The binder covers a largely helical, positively charged face of a TonB C-terminal domain-containing protein from Arenimonas. Arginine and lysine side chains line this surface, with a loop on one side and a short stretch of strand on the other. The binder is an antibody Fv. All structures and binding outcomes here are computed predictions, and none comes from an assay.

Target sequence: MIAALLLTLATTAAPTGAAPIALVPPPVEQRQYEAWRESVATEACTPGPVSTPAPTYPSAALRHGDAGRVVLGLFVNRCGDVRDAWVAESSGHADIDRAAVRGARKWKTLPPPDGEATAMLRVPITFQFDPGP

Starting design: VH: EVQLQESGAELVRPGTSVKMSCKAAGYTFTKFDIGWVKQRPGHGLEWIGDIMPLEGLTNYNEKFKGKATLTADTSSSTAYMQLSSLTSEDSALYYCARENEYSIDALEYWGQGTLVTVSA VL: DIVMTQSPASLSASVGETVTITCRASENIYDYLTWYQQKQGKSPQLLVYNADTLAEGVPSRFSGSGSGTQFSLKINSLQPEDFGSYYCQHADDDTMTFGTGTKLEIK

Structure prediction before any mutation:
Amino acid sequence: MIAALLLTLATTAAPTGAAPIALVPPPVEQRQYEAWRESVATEACTPGPVSTPAPTYPSAALRHGDAGRVVLGLFVNRCGDVRDAWVAESSGHADIDRAAVRGARKWKTLPPPDGEATAMLRVPITFQFDPGP
Amino acid sequence: EVQLQESGAELVRPGTSVKMSCKAAGYTFTKFDIGWVKQRPGHGLEWIGDIMPLEGLTNYNEKFKGKATLTADTSSSTAYMQLSSLTSEDSALYYCARENEYSIDALEYWGQGTLVTVSA
Amino acid sequence: DIVMTQSPASLSASVGETVTITCRASENIYDYLTWYQQKQGKSPQLLVYNADTLAEGVPSRFSGSGSGTQFSLKINSLQPEDFGSYYCQHADDDTMTFGTGTKLEIK
Repeated sequence: MIAALLLTLATTAAPTGAAPIALVPPPVEQRQYEAWRESVATEACTPGPVSTPAPTYPSAALRHGDAGRVVLGLFVNRCGDVRDAWVAESSGHADIDRAAVRGARKWKTLPPPDGEATAMLRVPITFQFDPGP
Repeated sequence: EVQLQESGAELVRPGTSVKMSCKAAGYTFTKFDIGWVKQRPGHGLEWIGDIMPLEGLTNYNEKFKGKATLTADTSSSTAYMQLSSLTSEDSALYYCARENEYSIDALEYWGQGTLVTVSA
Repeated sequence: DIVMTQSPASLSASVGETVTITCRASENIYDYLTWYQQKQGKSPQLLVYNADTLAEGVPSRFSGSGSGTQFSLKINSLQPEDFGSYYCQHADDDTMTFGTGTKLEIK
């Protein structure tokens, strides 16, 4: 389910963190990020049940009546821990987008599909006027 | 089990900088924001800013922009705050705190505080 | 920006009494209200989040209530360890504001 969608997102997601060309040695940040992602494939992690609680609805967004759908990209390790999260498609509201990212970082997702050490997921989240449980 | 250990007290001169640390243990460092809070004797609590440790993304209280710089080192599970251009107004107790699992509004675990004293 | 105002600023009470501390927000913050206790010389400790949810390990004599702009912390049957300062707090995604504080002293 999430794992199957994950495979699709991983093949279509562009690498984040492409940086402008530096005037001095190549940007260290891009190589550091790529090395870090490779290290996640072998990091120690503790398996556990899926846990994806809804992100907190920002109070400012509720006061203004802001609602919408945000699509997140998630990078997960072999235990389903979210190791990076970004906004793939904005809701049009910065506070909603930020709340979605902060919520999803705490998630434990399904592990990557058979044999994969990591995965990238594409996860839509809908914020409605009355926050439910 | 969750612990935030802050660095020791600092006695520093005006016009200098100080960098303090907040070492986290007992949880996955990159999953939760770290906030920083100032408390002067006899005063309440004042939010300085917070940091998302993985990306190093920060939010600052406007009053502390240019004064405070927040960073994090995921390899050592340590958050840092640097205060620059110190004045007597910067003498205070500085806490780091980790956000609550269920409510991002709440700071659940607090360090013991780093006392900074700025004196000529 | 949202302003958080507590009352009373200080309060004297005896062990065994019941006290109520209030917090007012300048705008609707729904139930996104947190309470902290700070004993003299110690770090703040989380008591209540989401207006009425007790944090782990907090005795049931504490209770939070309220929504919108008016909130209360009630302490039933005060114990000696309950004296200290109490702060309410709210945060949006990009700002955090503490209340003005309430000092609870032994009578």

Numbering runs sequentially along each chain rather than by an antibody scheme. Binder residues are marked heavy or light, and all others belong to the target. Each variant is compared with its parent, the best design up to that point.

## Variant 1: light Y30H

Following light Y30H, predicted binding to the target is reduced. In the parent, light Tyr30 of CDR-L1 packs against Leu62 and Arg63 and hydrogen-bonds to their backbone. The variant has no reliable pose, but the shorter histidine plausibly cannot supply both the tyrosine's surface and the reach of its hydroxyl. The parent stays.

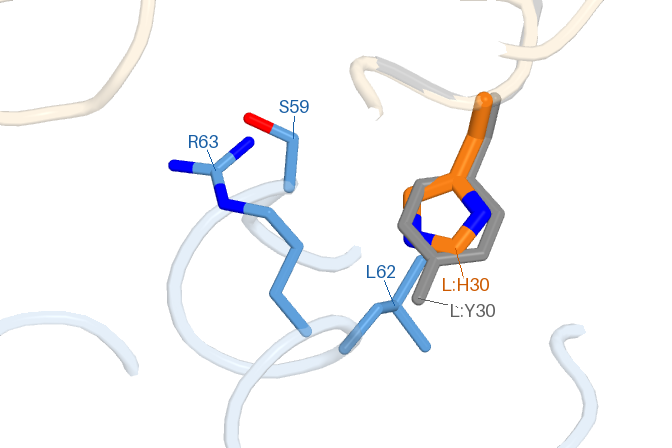
Light Y30H is overlaid on the parent's pose near Ser59, Leu62 and Arg63, with the old side chain gray, the new one orange and target residues blue. These views use one predicted model apiece and draw its polar contacts as dashes; some don't hold up in repeat predictions, and the text doesn't count them.

## Variant 2: heavy D33N + heavy E55D + light D92E

Swapping in these three substitutions is expected to leave a much weaker binder. Each replaces a residue in a salt bridge: heavy Asp33 with Arg102, heavy Glu55 with Arg105, and light Asp92 with Arg63. One charge is removed and two change their reach. No dependable pose emerges, and the cost cannot be divided among them. The set is dropped.

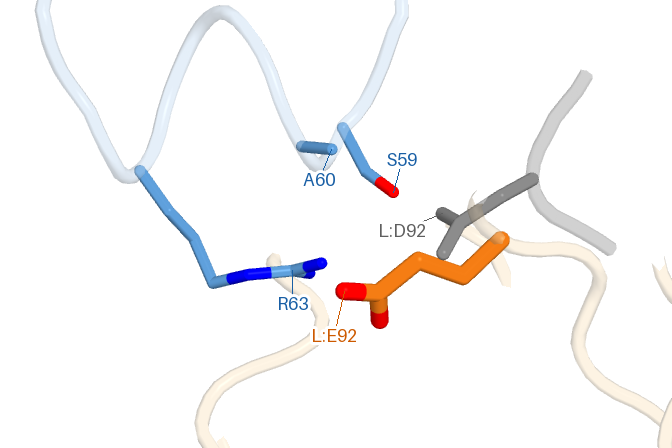
Light D92E is laid onto the parent's pose beside Ser59, Ala60 and Arg63.

## Variant 3: light D94S

Under light D94S, the predicted affinity moves upward. Neither aspartate nor serine at this CDR-L3 position holds a steady target contact, but heavy Asp50 gains a salt bridge with Arg98. The benefit therefore seems indirect: removing one of three consecutive aspartates may ease local repulsion and let the interface settle differently. This variant becomes the parent.

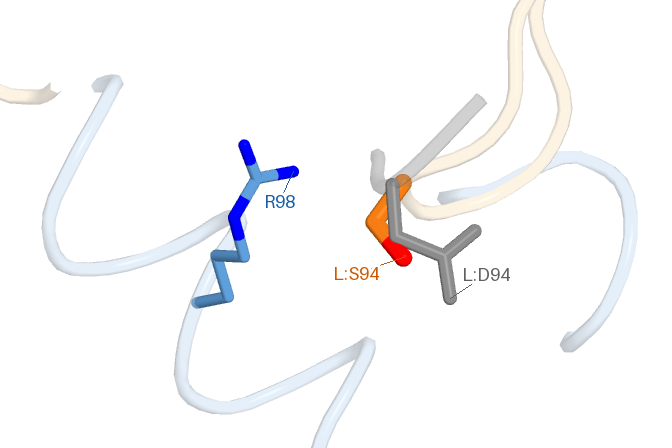
Light D94S is shown with the target's Arg98.

## Variant 4: heavy M52I

In a word, the prediction for heavy M52I is worse. Heavy Met52 in CDR-H2 lies against Val101, Arg102 and Arg105, whereas isoleucine keeps only Arg105. A long, flexible side chain probably follows this helix better than a short, branched one. New contacts from light Tyr32 to Leu62 and from light Asp93 to the Ala99 backbone do not compensate, and methionine stays.

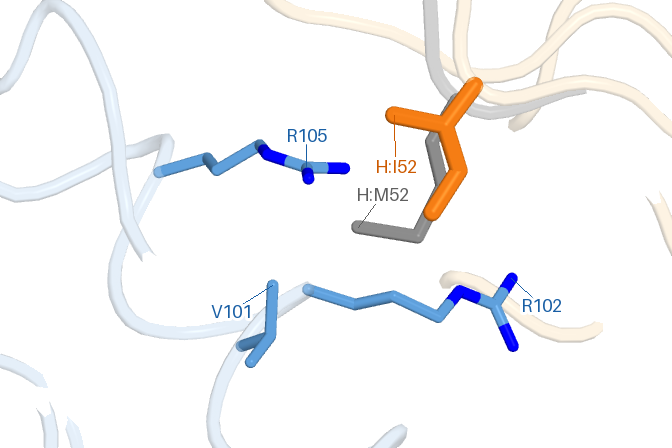
Heavy M52I is shown against Val101, Arg102 and Arg105.

## Variant 5: heavy K31D + light D93H + light S94Y

Given these three substitutions, the binder will likely bind the target far worse. In the parent, light Asp93 packs on Asp95 and makes a backbone hydrogen bond with Arg98, while heavy Lys31 only grazes the target and light Ser94 has no steady contact. Two adjacent rings could crowd CDR-L3, but without a trustworthy pose that is conjecture. None is kept.

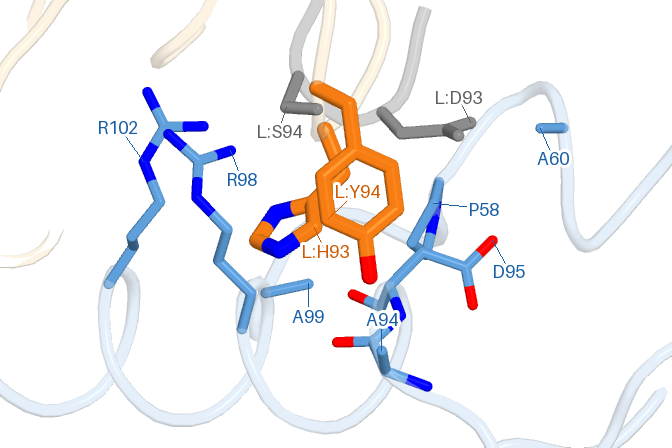
Light D93H + light S94Y is overlaid on the parent's pose, near Pro58, Asp95, Arg98 and Arg102.

## Variant 6: light S94L

Following light S94L, modelled binding is essentially unaltered. Leucine reaches Asp95, which serine does not, but a nonpolar group against a charged residue may offer little. Since both neutral residues fare alike, the earlier gain here may owe more to losing aspartate than to gaining serine. The parent keeps serine.

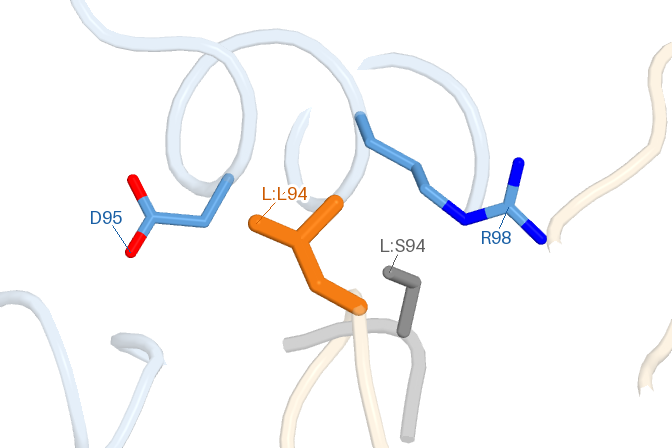
Light S94L is shown beside Asp95 and Arg98.

## Variant 7: heavy T28S + heavy I104E + light Y32T

Swapping in this trio is predicted to leave a much weaker binder. Heavy Thr28 merely brushes Arg83, but heavy Ile104 in CDR-H3 packs on Thr56 and Arg102. Light Tyr32 covers Thr56 through Ser59 and hydrogen-bonds to the Tyr57 backbone. A charge in a packed site and a much smaller residue along the target loop are both plausible liabilities, though the pose is too uncertain to tell. The parent stands.

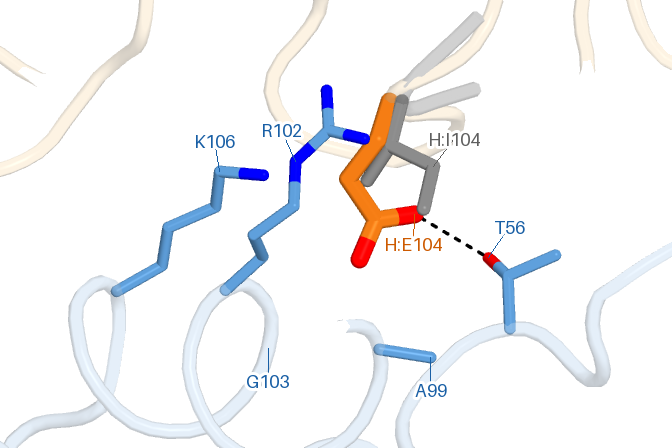
Heavy I104E is shown among Thr56, Ala99, Arg102 and Lys106.

## Variant 8: heavy D50Q + heavy E101I + light Y32F

Under these substitutions, the computed affinity falls sharply. Glutamine removes the charge that pairs heavy Asp50 with Arg98, and isoleucine replaces an acid at the edge of Lys106. Phenylalanine keeps the ring of light Tyr32 but lacks the hydroxyl that can bond to the Tyr57 backbone. Any of these could matter, and the variant has no settled pose. It is set aside.

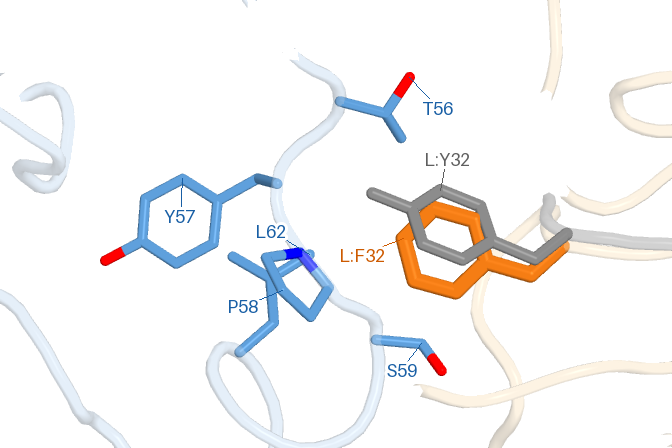
Light Y32F is laid onto the parent's pose along Thr56 through Ser59 and Leu62.

## Variant 9: heavy L54F

The one-word forecast for heavy L54F is neutral. Leucine and phenylalanine both pack on Trp36 and Asp84, while the hydrogen bond from heavy Thr30 to Arg83 is lost in the variant. This edge of the site appears to accept either hydrophobic residue without rewarding the larger one. Leucine stays.

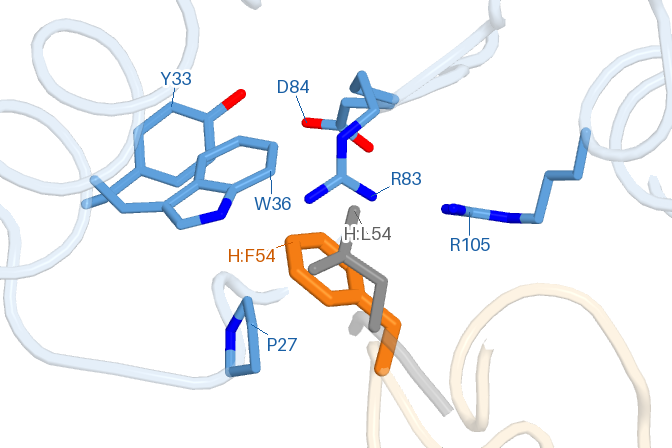
Heavy L54F is shown near Tyr33, Trp36, Arg83 and Asp84.

## Variant 10: heavy N59Y + heavy I104P + light Y32R

With these three substitutions, the binder is predicted to bind better. Heavy Tyr59 packs on Arg98, which the asparagine hardly reaches, and aromatic rings are good partners for arginine. Heavy Pro104 keeps the Thr56 contact and trades packing on Arg102 for a backbone hydrogen bond to it.

Light Arg32 gives up the tyrosine's packing but preserves the bond to the Tyr57 backbone. Heavy Met52 also loses its contact with Arg102. No single substitution can take the credit, and all three pass into the new parent.

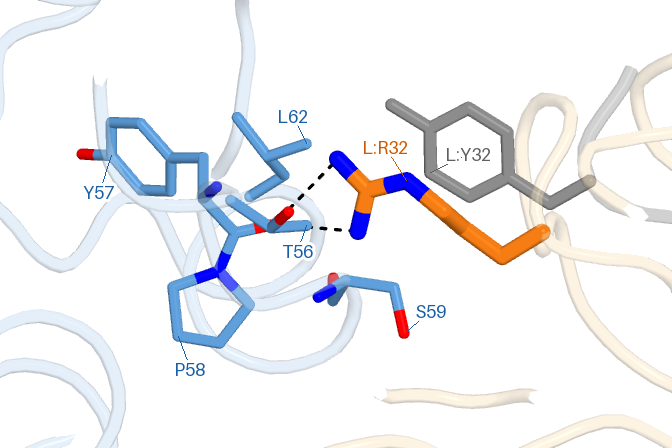
Light Y32R is shown beside Thr56 through Ser59 and Leu62.

## Variant 11: heavy P53I + heavy N100S + heavy P104V

Following this set, predicted binding is about the same. Heavy Ser100 makes a backbone hydrogen bond with Lys106, and heavy Val104 keeps the bond to Arg102 while packing there instead of on Thr56. Heavy position 53 has no steady contact either way. Heavy Lys31 gains packing on Arg105 and Lys106, and light Asp93 on Pro58, yet the added contacts bring no net benefit. The parent is retained.

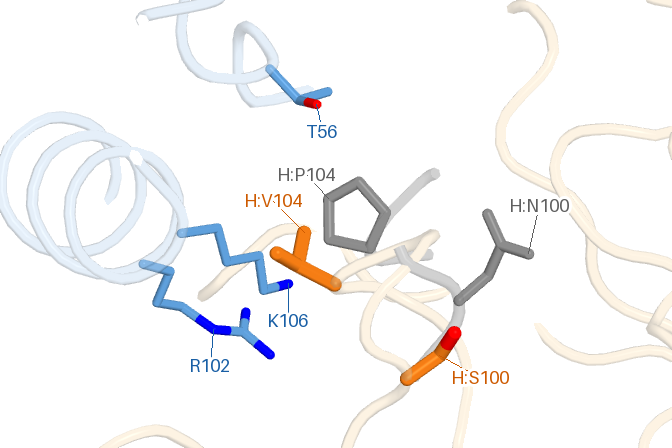
Heavy P104V + heavy N100S is shown with Thr56, Arg102 and Lys106.

## Variant 12: heavy D33F + heavy P104F + light A91V

Swapping in these larger residues is expected to weaken the binder greatly. Heavy Asp33 in CDR-H1 now forms salt bridges with Arg98, Arg102 and Arg105, which phenylalanine cannot do. A second ring replaces the compact heavy Pro104, and valine enlarges light Ala91 near Ser59. Lost charge and crowding are reasonable suspects, with no credible pose to decide between them. All three are discarded.

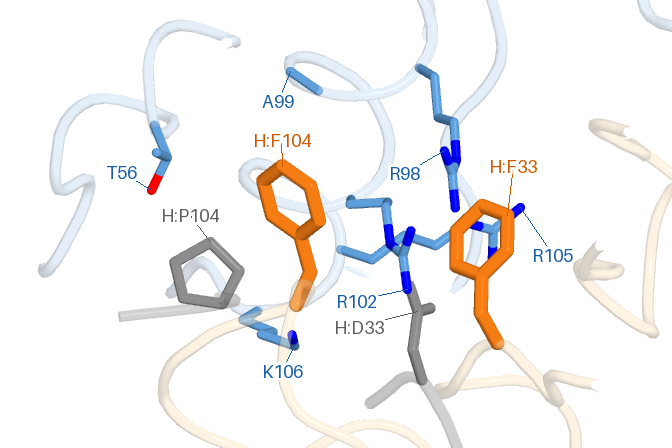
Heavy P104F + heavy D33F is shown with Thr56, Arg98, Arg102 and Arg105.

## Variant 13: heavy F32M + heavy D33N + light D92R

Under this combination, the predicted affinity drops steeply. Asparagine neutralizes heavy Asp33 amid its three arginines, and methionine replaces the heavy Phe32 ring that rests on Lys106. Light D92R reverses a charge paired with Arg63. The pose is unresolved, but a more positive binder probably suits this basic surface poorly. The parent is unchanged.

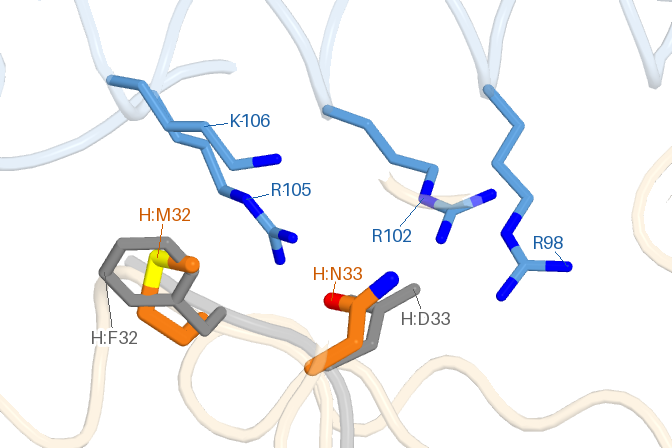
Heavy D33N + heavy F32M is overlaid on the parent's pose near Arg98, Arg102, Arg105 and Lys106.

## Variant 14: heavy T30Y + heavy Y59D + light D92K

Summed up briefly, the prediction for this set is much worse. Lysine again puts a positive charge where light Asp92 pairs with Arg63. Aspartate removes the heavy Tyr59 ring from Arg98, and tyrosine adds bulk where heavy Thr30 skims Arg83 and Arg105. Repulsion may contribute, though no pose is firm enough to show it. The set is not kept.

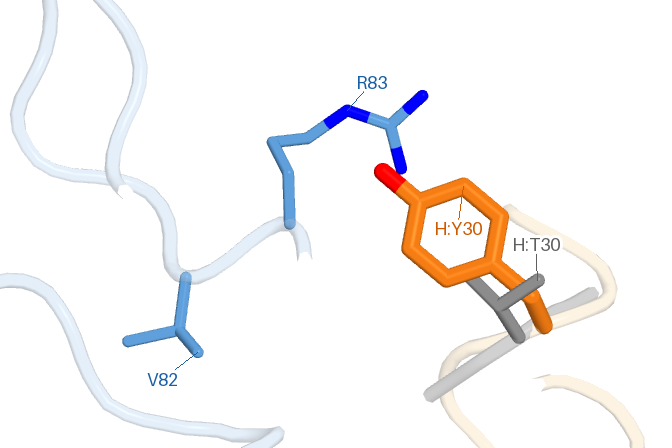
Heavy T30Y is laid onto the parent's pose beside Val82 and Arg83.

## Variant 15: heavy D33E + heavy E55D + light A91G

Given these three substitutions, the binder is predicted to bind far better. Heavy Glu33 keeps the salt bridges to Arg98, Arg102 and Arg105, and its longer side chain also packs on Arg102. Heavy Asp55 gives up the glutamate's bridge to Arg105, and light Gly91 loses a faint contact with Ser59.

Elsewhere, heavy Asp105 takes over from heavy Glu99 in pairing with Arg102. Heavy Lys31 gains packing on Lys106 and light Asn28 on Arg63, while heavy Pro104 leaves Thr56. The longer acid is an attractive explanation, but it is not tested alone. Heavy E55D also appears in variant 2, so it is evidently tolerable in some settings. All three are carried forward.

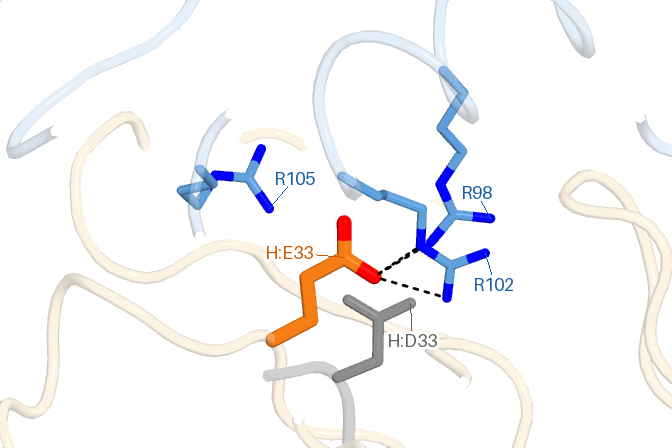
Heavy D33E is shown with Arg98, Arg102 and Arg105.

## The resulting design

The best design overall is variant 15, with a confidently modelled interface and far better predicted binding than the start. It carries heavy D33E + E55D + N59Y + I104P and light Y32R + A91G + D94S.

Final design: VH: EVQLQESGAELVRPGTSVKMSCKAAGYTFTKFEIGWVKQRPGHGLEWIGDIMPLDGLTYYNEKFKGKATLTADTSSSTAYMQLSSLTSEDSALYYCARENEYSPDALEYWGQGTLVTVSA VL: DIVMTQSPASLSASVGETVTITCRASENIYDRLTWYQQKQGKSPQLLVYNADTLAEGVPSRFSGSGSGTQFSLKINSLQPEDFGSYYCQHGDDSTMTFGTGTKLEIK

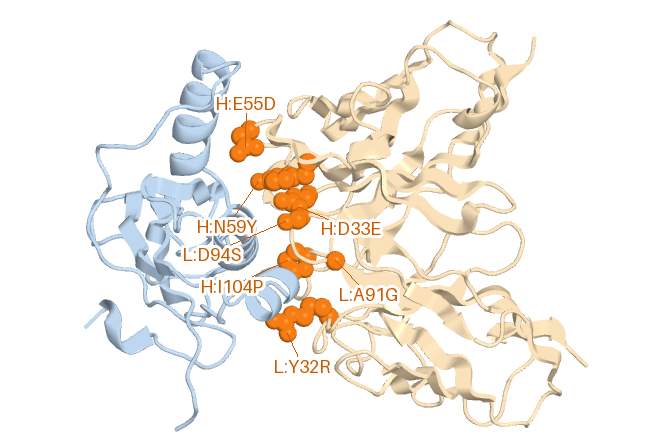
The whole final complex is shown with the target pale blue, the binder pale orange and side chains that differ from the start as orange spheres.

## What the predictions favor

The predictions favor acids facing the basic helix that bears Arg98, Arg102, Arg105 and Lys106. Heavy Glu33 is central, supported by heavy Asp50, Glu99 and Asp105 and light Asp93. Packing complements these charges, with flexible heavy Met52 on Arg105, aromatic heavy Tyr59 on Arg98 and heavy Phe32 on Lys106. Heavy position 104 appears to suit a compact, nonpolar residue, and heavy position 54 accepts leucine or phenylalanine against Trp36.

On the other side, the models favor light Tyr30 against Ser59 and Leu62, light Glu27 paired with Arg63, and a hydrogen-bond donor at light position 32 that reaches the Tyr57 backbone. Light position 94 does better neutral than acidic, so extra negative charge is not useful everywhere.

The clearest things to avoid are histidine at light position 30 and isoleucine at heavy position 52, each tested alone. Removing the acid at heavy position 33 or placing a positive charge at light position 92 always accompanies a large predicted loss, although only in combination with other substitutions.